Designing a minibinder against a cupin domain

An exposed beta sheet poses an awkward chemical problem for a binder. Backbone groups along its edge need hydrogen-bond partners, hydrophobic side chains on its face need cover, and nearby charges are costly to take out of water. The target here, an (S)-ureidoglycine aminohydrolase cupin domain-containing protein from Micrococcales, presented all three. Every structure and every gain or loss described below was a computational estimate, not a measurement.

The target sequence was: MSYRLWAREDLRTGIWEVTPGEFKSTRPGYDEICQILSGSGTITEPDGSSFEIGPGTLFVTPAGWEGHWTIRETVRKMWVVKNVPADAEQ

The starting binder, 81 residues long, was: SSESSSKSKKAFVISQKDFIEEMAKEEGVSKEDVEEPFDKLPEPLENYTDEDDDELMEAVSKIFDFFKKLFKKFRGENEEN

This is the structural model for those sequences.
């Protein structure tokens, strides 16, 4: 579940929460900064590598990113999205 | 399509504490200025207002820009190909 708080120029921010479960996410045409506020989980990337998320974790997912999320405890996240201009990222 | 220079993009992961320290050091700004969006944005705004949105949005924009710089430097410094 995601809540949009602000929209200025090409930046958007908001709060997101999800209960335990698994899902895949993508970043079509935008970069995203993720500040994990609470909860726990693991993100696995297509090359097989993974990293843990929990309180105090920050991560940036660039445009074109894919990830598989396994949420163990309800995750609350603040996010910032910035659109990537087509001529800059192709 | 939204193609980039690489099909399998990687996330850049860092602790909030380390990010604040690194950005304050590299950009010559106070830690408080870097911390402010991380403190305010997670708080539920009771009435969802845009009172100081412009100042906070500017701070968020600078954080985002620094993340992109750090992401590029970190990949280059780690000799990733």
């Amino acid at each position: 579940m995601s809540y949009r708080l602000w929209a200025r120029e090409d930046l958007r921010t908001g709060i997101w929460e999800v209960t335990p479960g698994e899902f895949k996410s993508t970043r079509p045409g935008y970069d995203e900064i993720c500040q994990i506020l609470s909860g726990s989980g693991t993100i696995t990337e297509p090359d097989g590598s993974s990293f843990e998320i929990g309180p105090g974790t920050l991560f940036v997912t660039p445009a074109g990113w894919e990830g598989h999320w396994t949420i163990r405890e309800t995750v609350r996240k603040m996010w910032v999205v910035k659109n990537v201009p087509a001529d800059a990222e192709q | 399509s939204s193609e980039s220079s690489s099909k399998s993009k990687k996330a850049f992961v860092i602790s909030q504490k380390d990010f604040i320290e690194e950005m304050a050091k590299e950009e010559g700004v106070s830690k408080e200025d870097v911390e402010e969006p991380f403190d305010k944005l997670p708080e539920p705004l009771e009435n969802y207002t845009d009172e100081d949105d412009d100042e906070l949005m500017e701070a968020v924009s600078k954080i985002f820009d620094f993340f992109k710089k750090l992401f590029k430097k970190f990949r280059g410094e780690n000799e990733e190909n």

In the starting model, binder residues 12 to 14 formed a short strand paired with the target's Leu58 and Val60. The loop before it met the target's Glu45 and Asp47, while three helices covered a surface running from the target's Leu58 across Ile33 and Val80 to Trp6. Each variant was made from the best design so far, initially this one, and compared with it. All swaps were in the binder.

With F38K in place, the binder was predicted to fall far short of the starting design. Phe38, in the second helix, had rested against the target's Gln35 and Leu58, with a backbone hydrogen bond to Gln35. The lysine variant could not be placed reliably on the target. A plausible reading was that a flexible, charged side chain made a poor cover for this largely nonpolar spot.

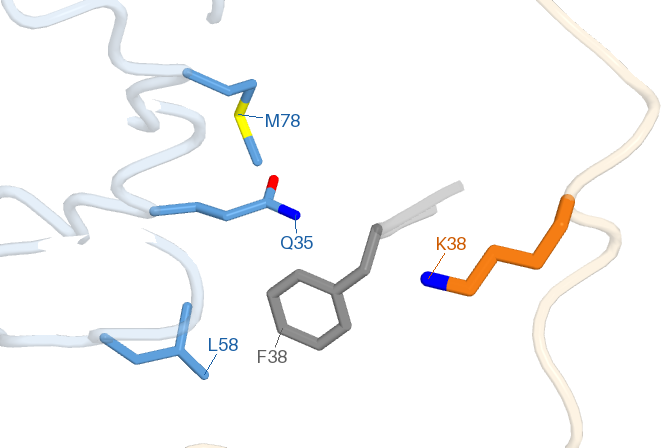
F38K near the target's Gln35, Leu58 and Met78, with the variant laid onto the earlier pose, the old side chain gray, the new one orange and target residues blue. Dashes in these pictures mark polar contacts in a single prediction; the text goes by what most predictions agree on, which may be fewer bonds.

Predicted binding after P42V was stronger. Pro42, also in the second helix, had touched the target's Leu37; valine kept that contact and reached Met78 too. The binder's Val60 gained the target's Leu11 and Thr13, and the binder's Ile63 gained the target's Ile33, although a few contacts elsewhere lapsed. Valine probably filled the hydrophobic space better, and restoring a backbone NH may have helped the helix settle. This became the best design so far, and the next variants all carried Val42.

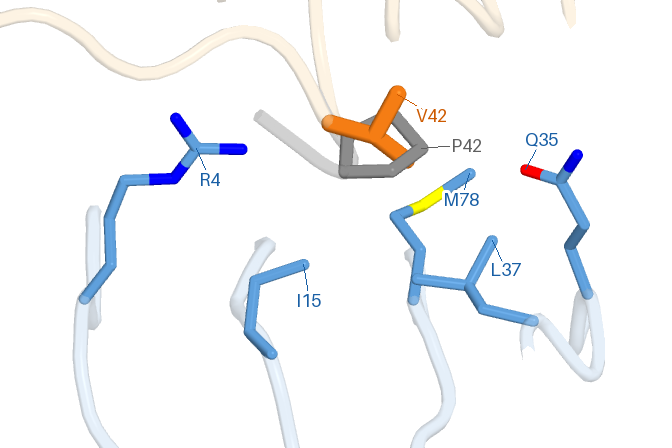
P42V beside the target's Gln35, Leu37 and Met78.

Provided A11H+M57E+V60Y+F64Y was present, the binder's hold was expected to loosen greatly. In the loop, His11 kept alanine's backbone hydrogen bond to the target's Glu45. The third helix, however, was repositioned: Glu57 lost the target's Arg8, Tyr60 left Leu11 and Val80, and Tyr64 abandoned the patch around Ile33 and Val80 for Arg8 and Leu11. Added bulk and polarity may have unseated the helix, but no single swap could be blamed.

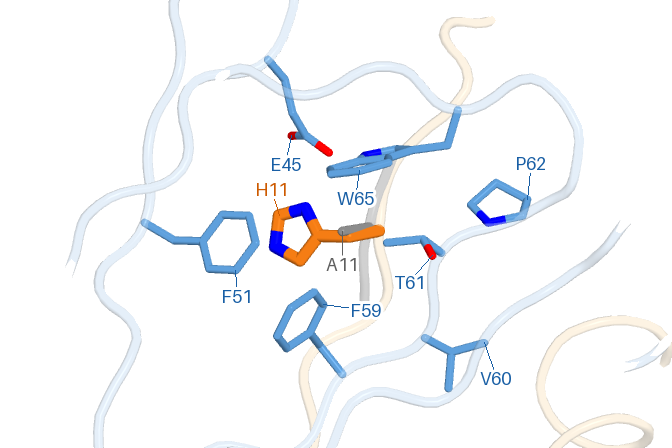
A11H among the target's Glu45, Phe51, Phe59 and Trp65.

The computed consequence of L56I was weakened binding. Both side chains lay against the target's Trp6 from the third helix, so the local contact explained little. Farther along, the binder's Val60 lost the target's Thr13, and the binder's Ile63 lost the target's Ile33 and Val80. Branching nearer the backbone may have nudged the helix in this setting.

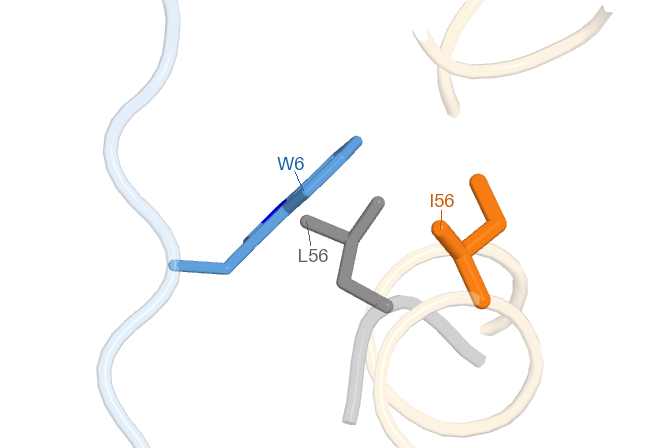
L56I against the target's Trp6.

Given A11P, the model expected greatly diminished binding. Ala11, just before the binder's strand, had made a backbone hydrogen bond to the target's Glu45. Proline still touched the target's Glu45 and Phe51, but that bond disappeared, and the binder's neighboring Lys9 and Lys10 each lost some contact. Proline has no backbone NH to donate and stiffens the chain, either of which could explain the cost.

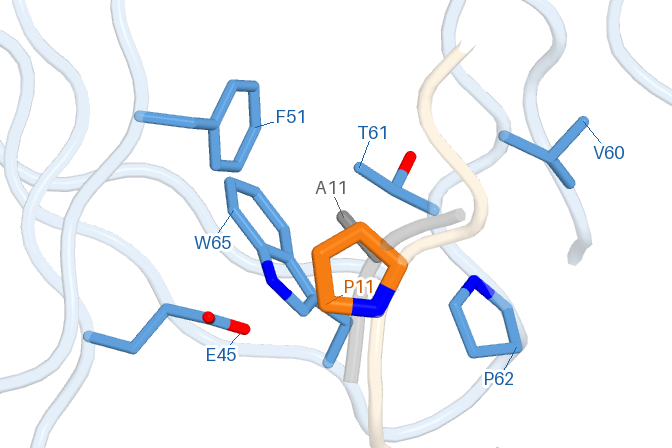
A11P near the target's Glu45, Phe51 and Trp65.

With S5R+F38N+V60L+S61I, the binder was predicted to do much worse than the best design so far. Arg5 found a salt bridge to the target's Glu66, but Asn38 gave up phenylalanine's contacts with Gln35, Leu58 and Met78. Leu60 met the target's Trp6 instead of Leu11, Thr13 and Val80, and Ile61 made no lasting contact as the binder moved. A peripheral salt bridge apparently could not repay so much lost packing.

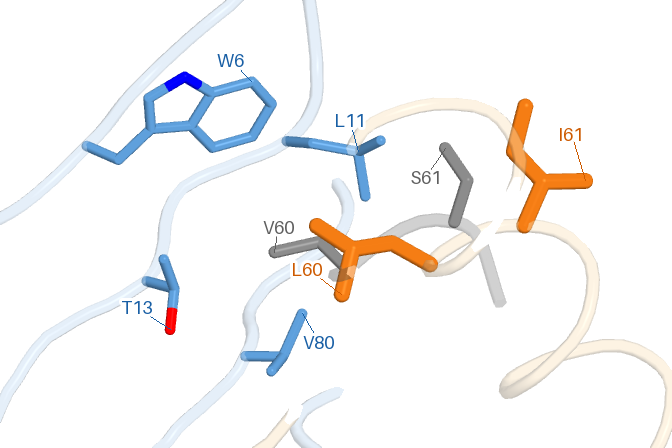
V60L and S61I with the target's Trp6, Leu11, Thr13 and Val80.

Modelled binding after A11R+F12S+I14V+F71Y was much weaker. Arg11 added a salt bridge to the target's Glu45, and Ser12 and Val14 preserved their strand hydrogen bonds. Yet Ser12 lost phenylalanine's packing against the target's Val60, and Tyr71, in the third helix, left that same valine for Asp31 and Lys82 in an altered binding position. This suggested that backbone pairing alone was insufficient without side-chain cover around it.

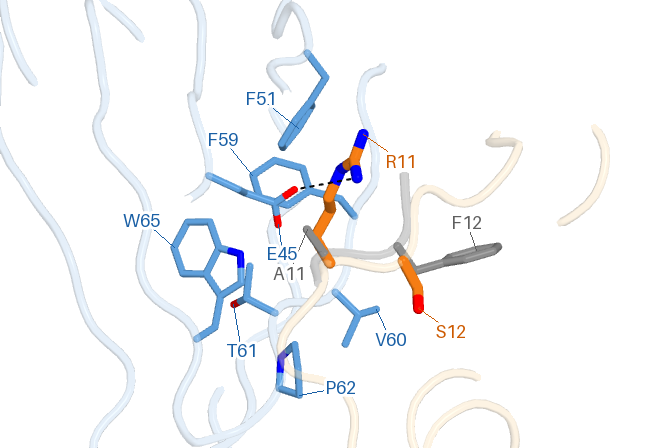
A11R and F12S near the target's Glu45, Phe51 and Val60.

Provided S1N+K10R+D53K+L56I was present, the binder's grip was predicted to loosen. Position 1 stayed clear of the target. Lys10 had formed salt bridges with the target's Glu45 and Asp47 and a hydrogen bond to Ser49, whereas Arg10 here only grazed the surface. Lys53, in the third helix, touched the target's Trp6 without aspartate's hydrogen bond, and Ile56 still met that ring. The lost polar contacts may have mattered, though L56I had also cost something alone.

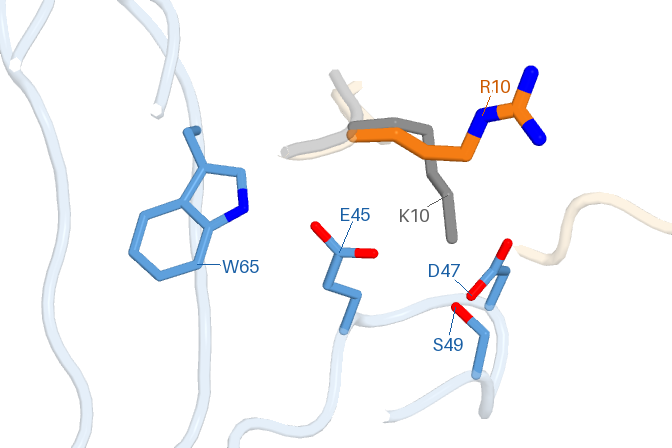
K10R near the target's Glu45, Asp47, Ser49 and Trp65.

For V13E+F19T+L41A+F64Y, the predicted consequence was severely weakened binding. Val13, in the strand, had lain against the target's Phe51 and Phe59, where a carboxylate would be hard to bury, and Glu13 hardly engaged. Thr19 in the first helix lost the target's Leu58, and Ala41 in the second lost Met78. Tyr64 again ended up near the target's Arg8 as the binder rearranged. Several hydrophobic supports went at once, so their separate costs remained unknown.

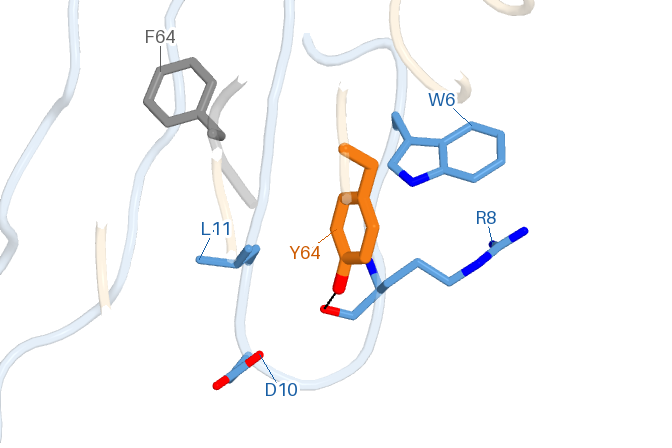
F64Y near the target's Trp6, Arg8 and Leu11, with the old binder laid onto the new pose.

Given K10Y+A11R+V60N+I63V, the model anticipated far poorer binding. Tyr10, being uncharged, lost the salt bridges to the target's Glu45 and Asp47. Arg11 formed its own with Glu45 but lacked the backbone hydrogen bond. In the displaced third helix, Asn60 traded the target's Leu11, Thr13 and Val80 for Trp6, and the shorter Val63 no longer reached Ile33 or Val80. Both the loop and the helix seemed to have lost their footing.

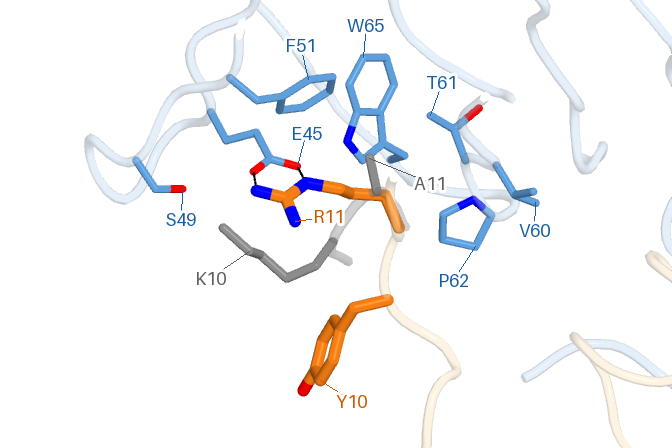
A11R and K10Y near the target's Glu45, Ser49, Phe51 and Pro62.

With L45I+Y48A+F64H+F67L, the binder was expected to trail the best design so far by a wide margin. In the loop between the last two helices, Ile45 gained the target's Trp6 while Ala48 lost Arg4. His64 kept most of phenylalanine's neighbors, but Leu67 retained only the target's Ile33, losing Leu58 and Val60. Smaller or more polar side chains probably covered the sheet less well, though the swaps were not separated.

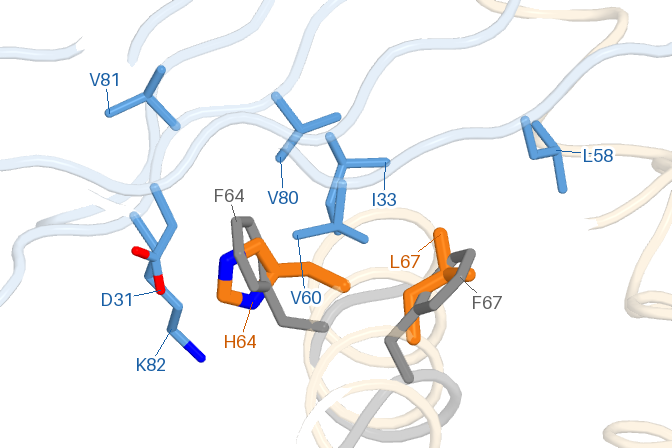
F64H and F67L over the target's Ile33, Leu58, Val60, Val80 and Lys82.

Computed binding after S8M+S15A+Q16S+L45D was far weaker, and no trustworthy arrangement of the complex emerged. Ser8 had touched the target's Pro46, while Ser15 and Leu45 had only brushed the surface. Gln16, at the start of the first helix, had hydrogen-bonded to the target's Gln35 and to the backbone of Gly56. Shortening it was a reasonable suspect, but there were no dependable new contacts to confirm this.

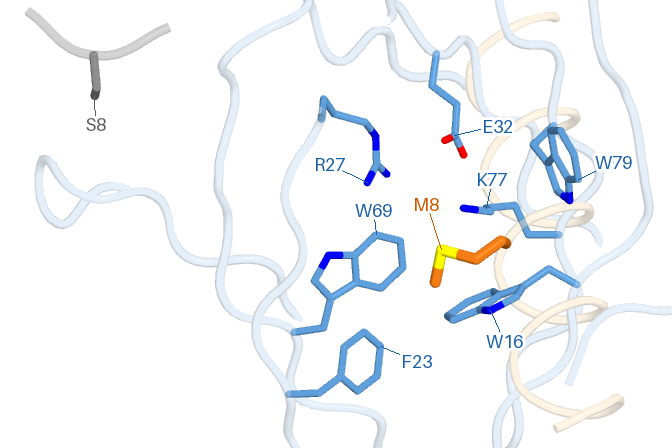
S8M in the variant laid onto the earlier pose, with the target's Trp16, Phe23, Arg27 and Trp79.

Provided S5A+K9N+V13I+E43L was present, the modelled hold slackened sharply. Ala5 and Leu43 made no persistent contact, and Ile13 kept valine's partners, the target's Phe51 and Phe59. Lys9 had lain along the target's Pro62, Gly64 and Trp65, but the shorter Asn9 reached only Gly64. The binder also slid, separating its Phe38 from the target's Leu58 and its Val42 from Met78. The modest local changes did not readily explain so large a loss.

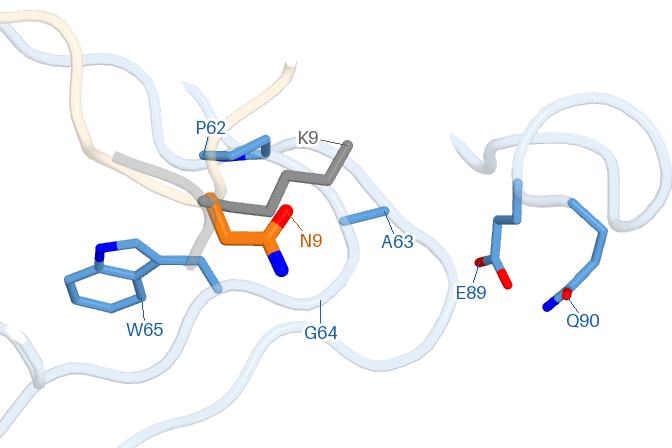
K9N beside the target's Pro62, Gly64 and Trp65.

The expected consequence of F67M was weakened binding. Methionine touched the same target residues as the ring had, Ile33, Leu58 and Val60, but the binder's nearby Ile63 lost the target's Ile33 and Val80. A broad, rigid ring probably filled this space and braced the third helix better than a flexible chain.

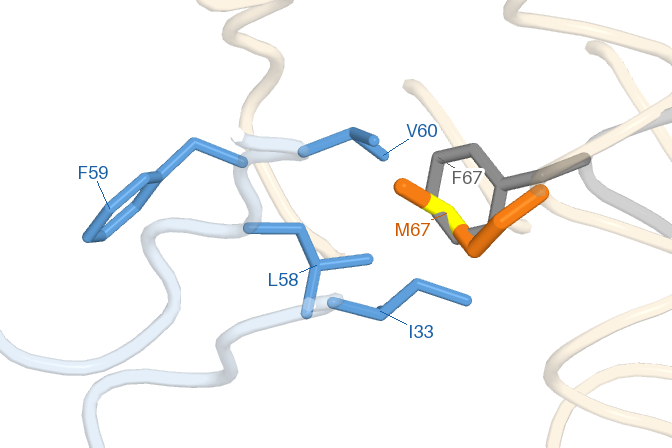
F67M against the target's Ile33, Leu58 and Val60.

Given I14R, the model expected binding to drop steeply. Arginine kept the strand's backbone hydrogen bond to the target's Leu58 but lost isoleucine's side-chain contact with it. The binder reoriented, and its Phe38 also left that leucine. This single swap suggested that position 14 supplied hydrophobic cover that a long, charged side chain could not.

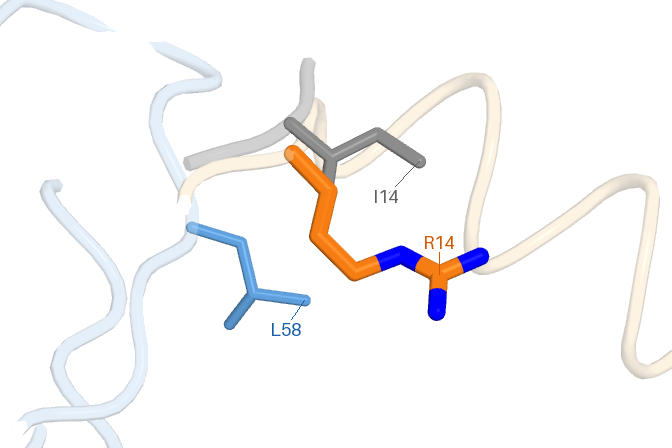
I14R next to the target's Leu58.

With S5G+I14Q+Q16L+L56R, the binder was predicted to fare far worse, and its placement was too uncertain to read contacts from. Ser5 had been peripheral. The other swaps put polar groups where Ile14 and Leu56 had met the target's Leu58 and Trp6, and removed the side-chain amide with which Gln16 could bond to the target's Gln35. Any of these mismatches might have contributed.

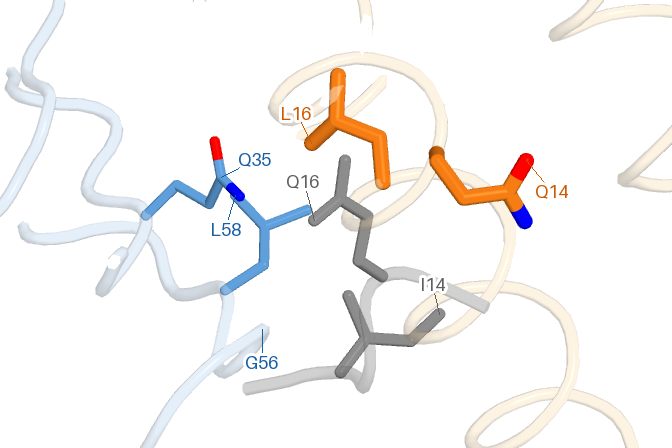
Q16L and I14Q near the target's Gln35, Gly56 and Leu58.

Predicted binding after F67I was weaker. Isoleucine kept the target's Ile33 and Val60 but did not reach Leu58, and the binder's Ile63 again lost its grip on the sheet. Together with the methionine result, this implied that position 67 needed phenylalanine's size or shape as well as its hydrophobicity.

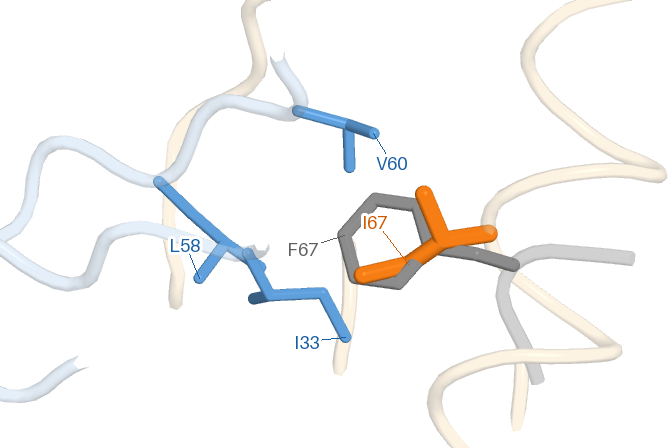
F67I with the target's Ile33, Leu58 and Val60.

Provided K10R+Q16E+L56I+M57F was present, the binder's hold was predicted to tighten. This time Arg10 kept the salt bridges to the target's Glu45 and Asp47 and the hydrogen bond to Ser49. Glu16 preserved glutamine's bonds to the target's Gln35 and Gly56, and Ile56 stayed on Trp6. Phe57 extended methionine's contacts with the target's Trp6 and Arg8 to Glu9 and Leu11, while the binder's Phe38 lost the target's Leu58. The broader ring was an attractive explanation, but no variant isolated it. L56I had lost alone and together with K10R in another combination, a reminder that context matters. All four swaps were kept.

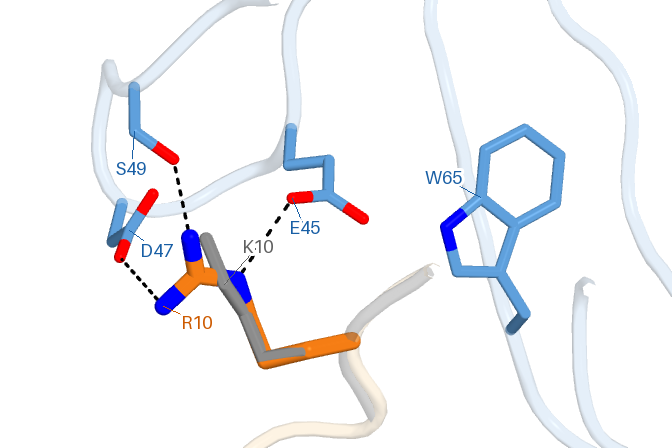
K10R with the target's Glu45, Asp47, Ser49 and Trp65.

That variant was the best overall. It carried K10R+Q16E+P42V+L56I+M57F, had a confidently modelled interface and was predicted to bind better than the start.

Its sequence was: SSESSSKSKRAFVISEKDFIEEMAKEEGVSKEDVEEPFDKLVEPLENYTDEDDDEIFEAVSKIFDFFKKLFKKFRGENEEN

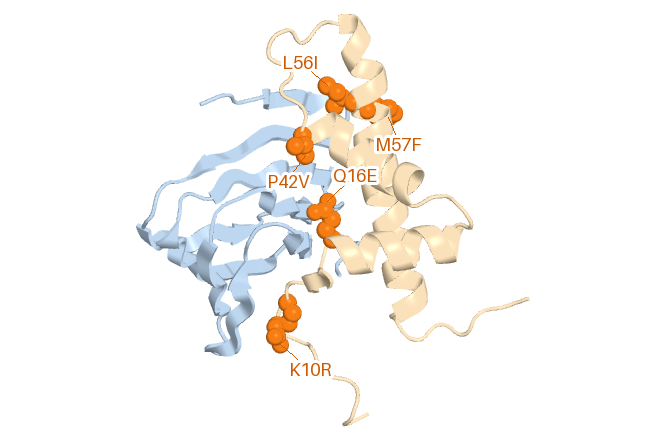
The final complex, with the target pale blue, the binder pale orange and side chains that differ from the start as orange spheres.

For this target, the predictions favor a binder strand paired with the target's Leu58 and Val60 and backed by hydrophobic side chains, here Phe12, Val13 and Ile14. Ahead of the strand, they favor a positive residue at binder position 10 facing the target's Glu45 and Asp47, and a free backbone NH at 11. After it, glutamine or glutamate at 16 can bond to the target's Gln35.

Across the sheet, the favored binder has phenylalanine at 38 and valine at 42 near the target's Met78. Its third helix offers Asp53 and hydrophobic residues at 56 and 57 to the area around the target's Trp6 and Arg8, followed by Val60, Ile63, Phe64 and Phe67 over the target's Leu11, Ile33, Val80 and Leu58. The clearest things to avoid, each shown by a single swap, are proline at 11, a long positive side chain at 14 or 38, and methionine or isoleucine in place of the ring at 67. Combined swaps also caution against changing binder positions 60 and 64, or trading hydrophobic cover for an extra salt bridge at the rim.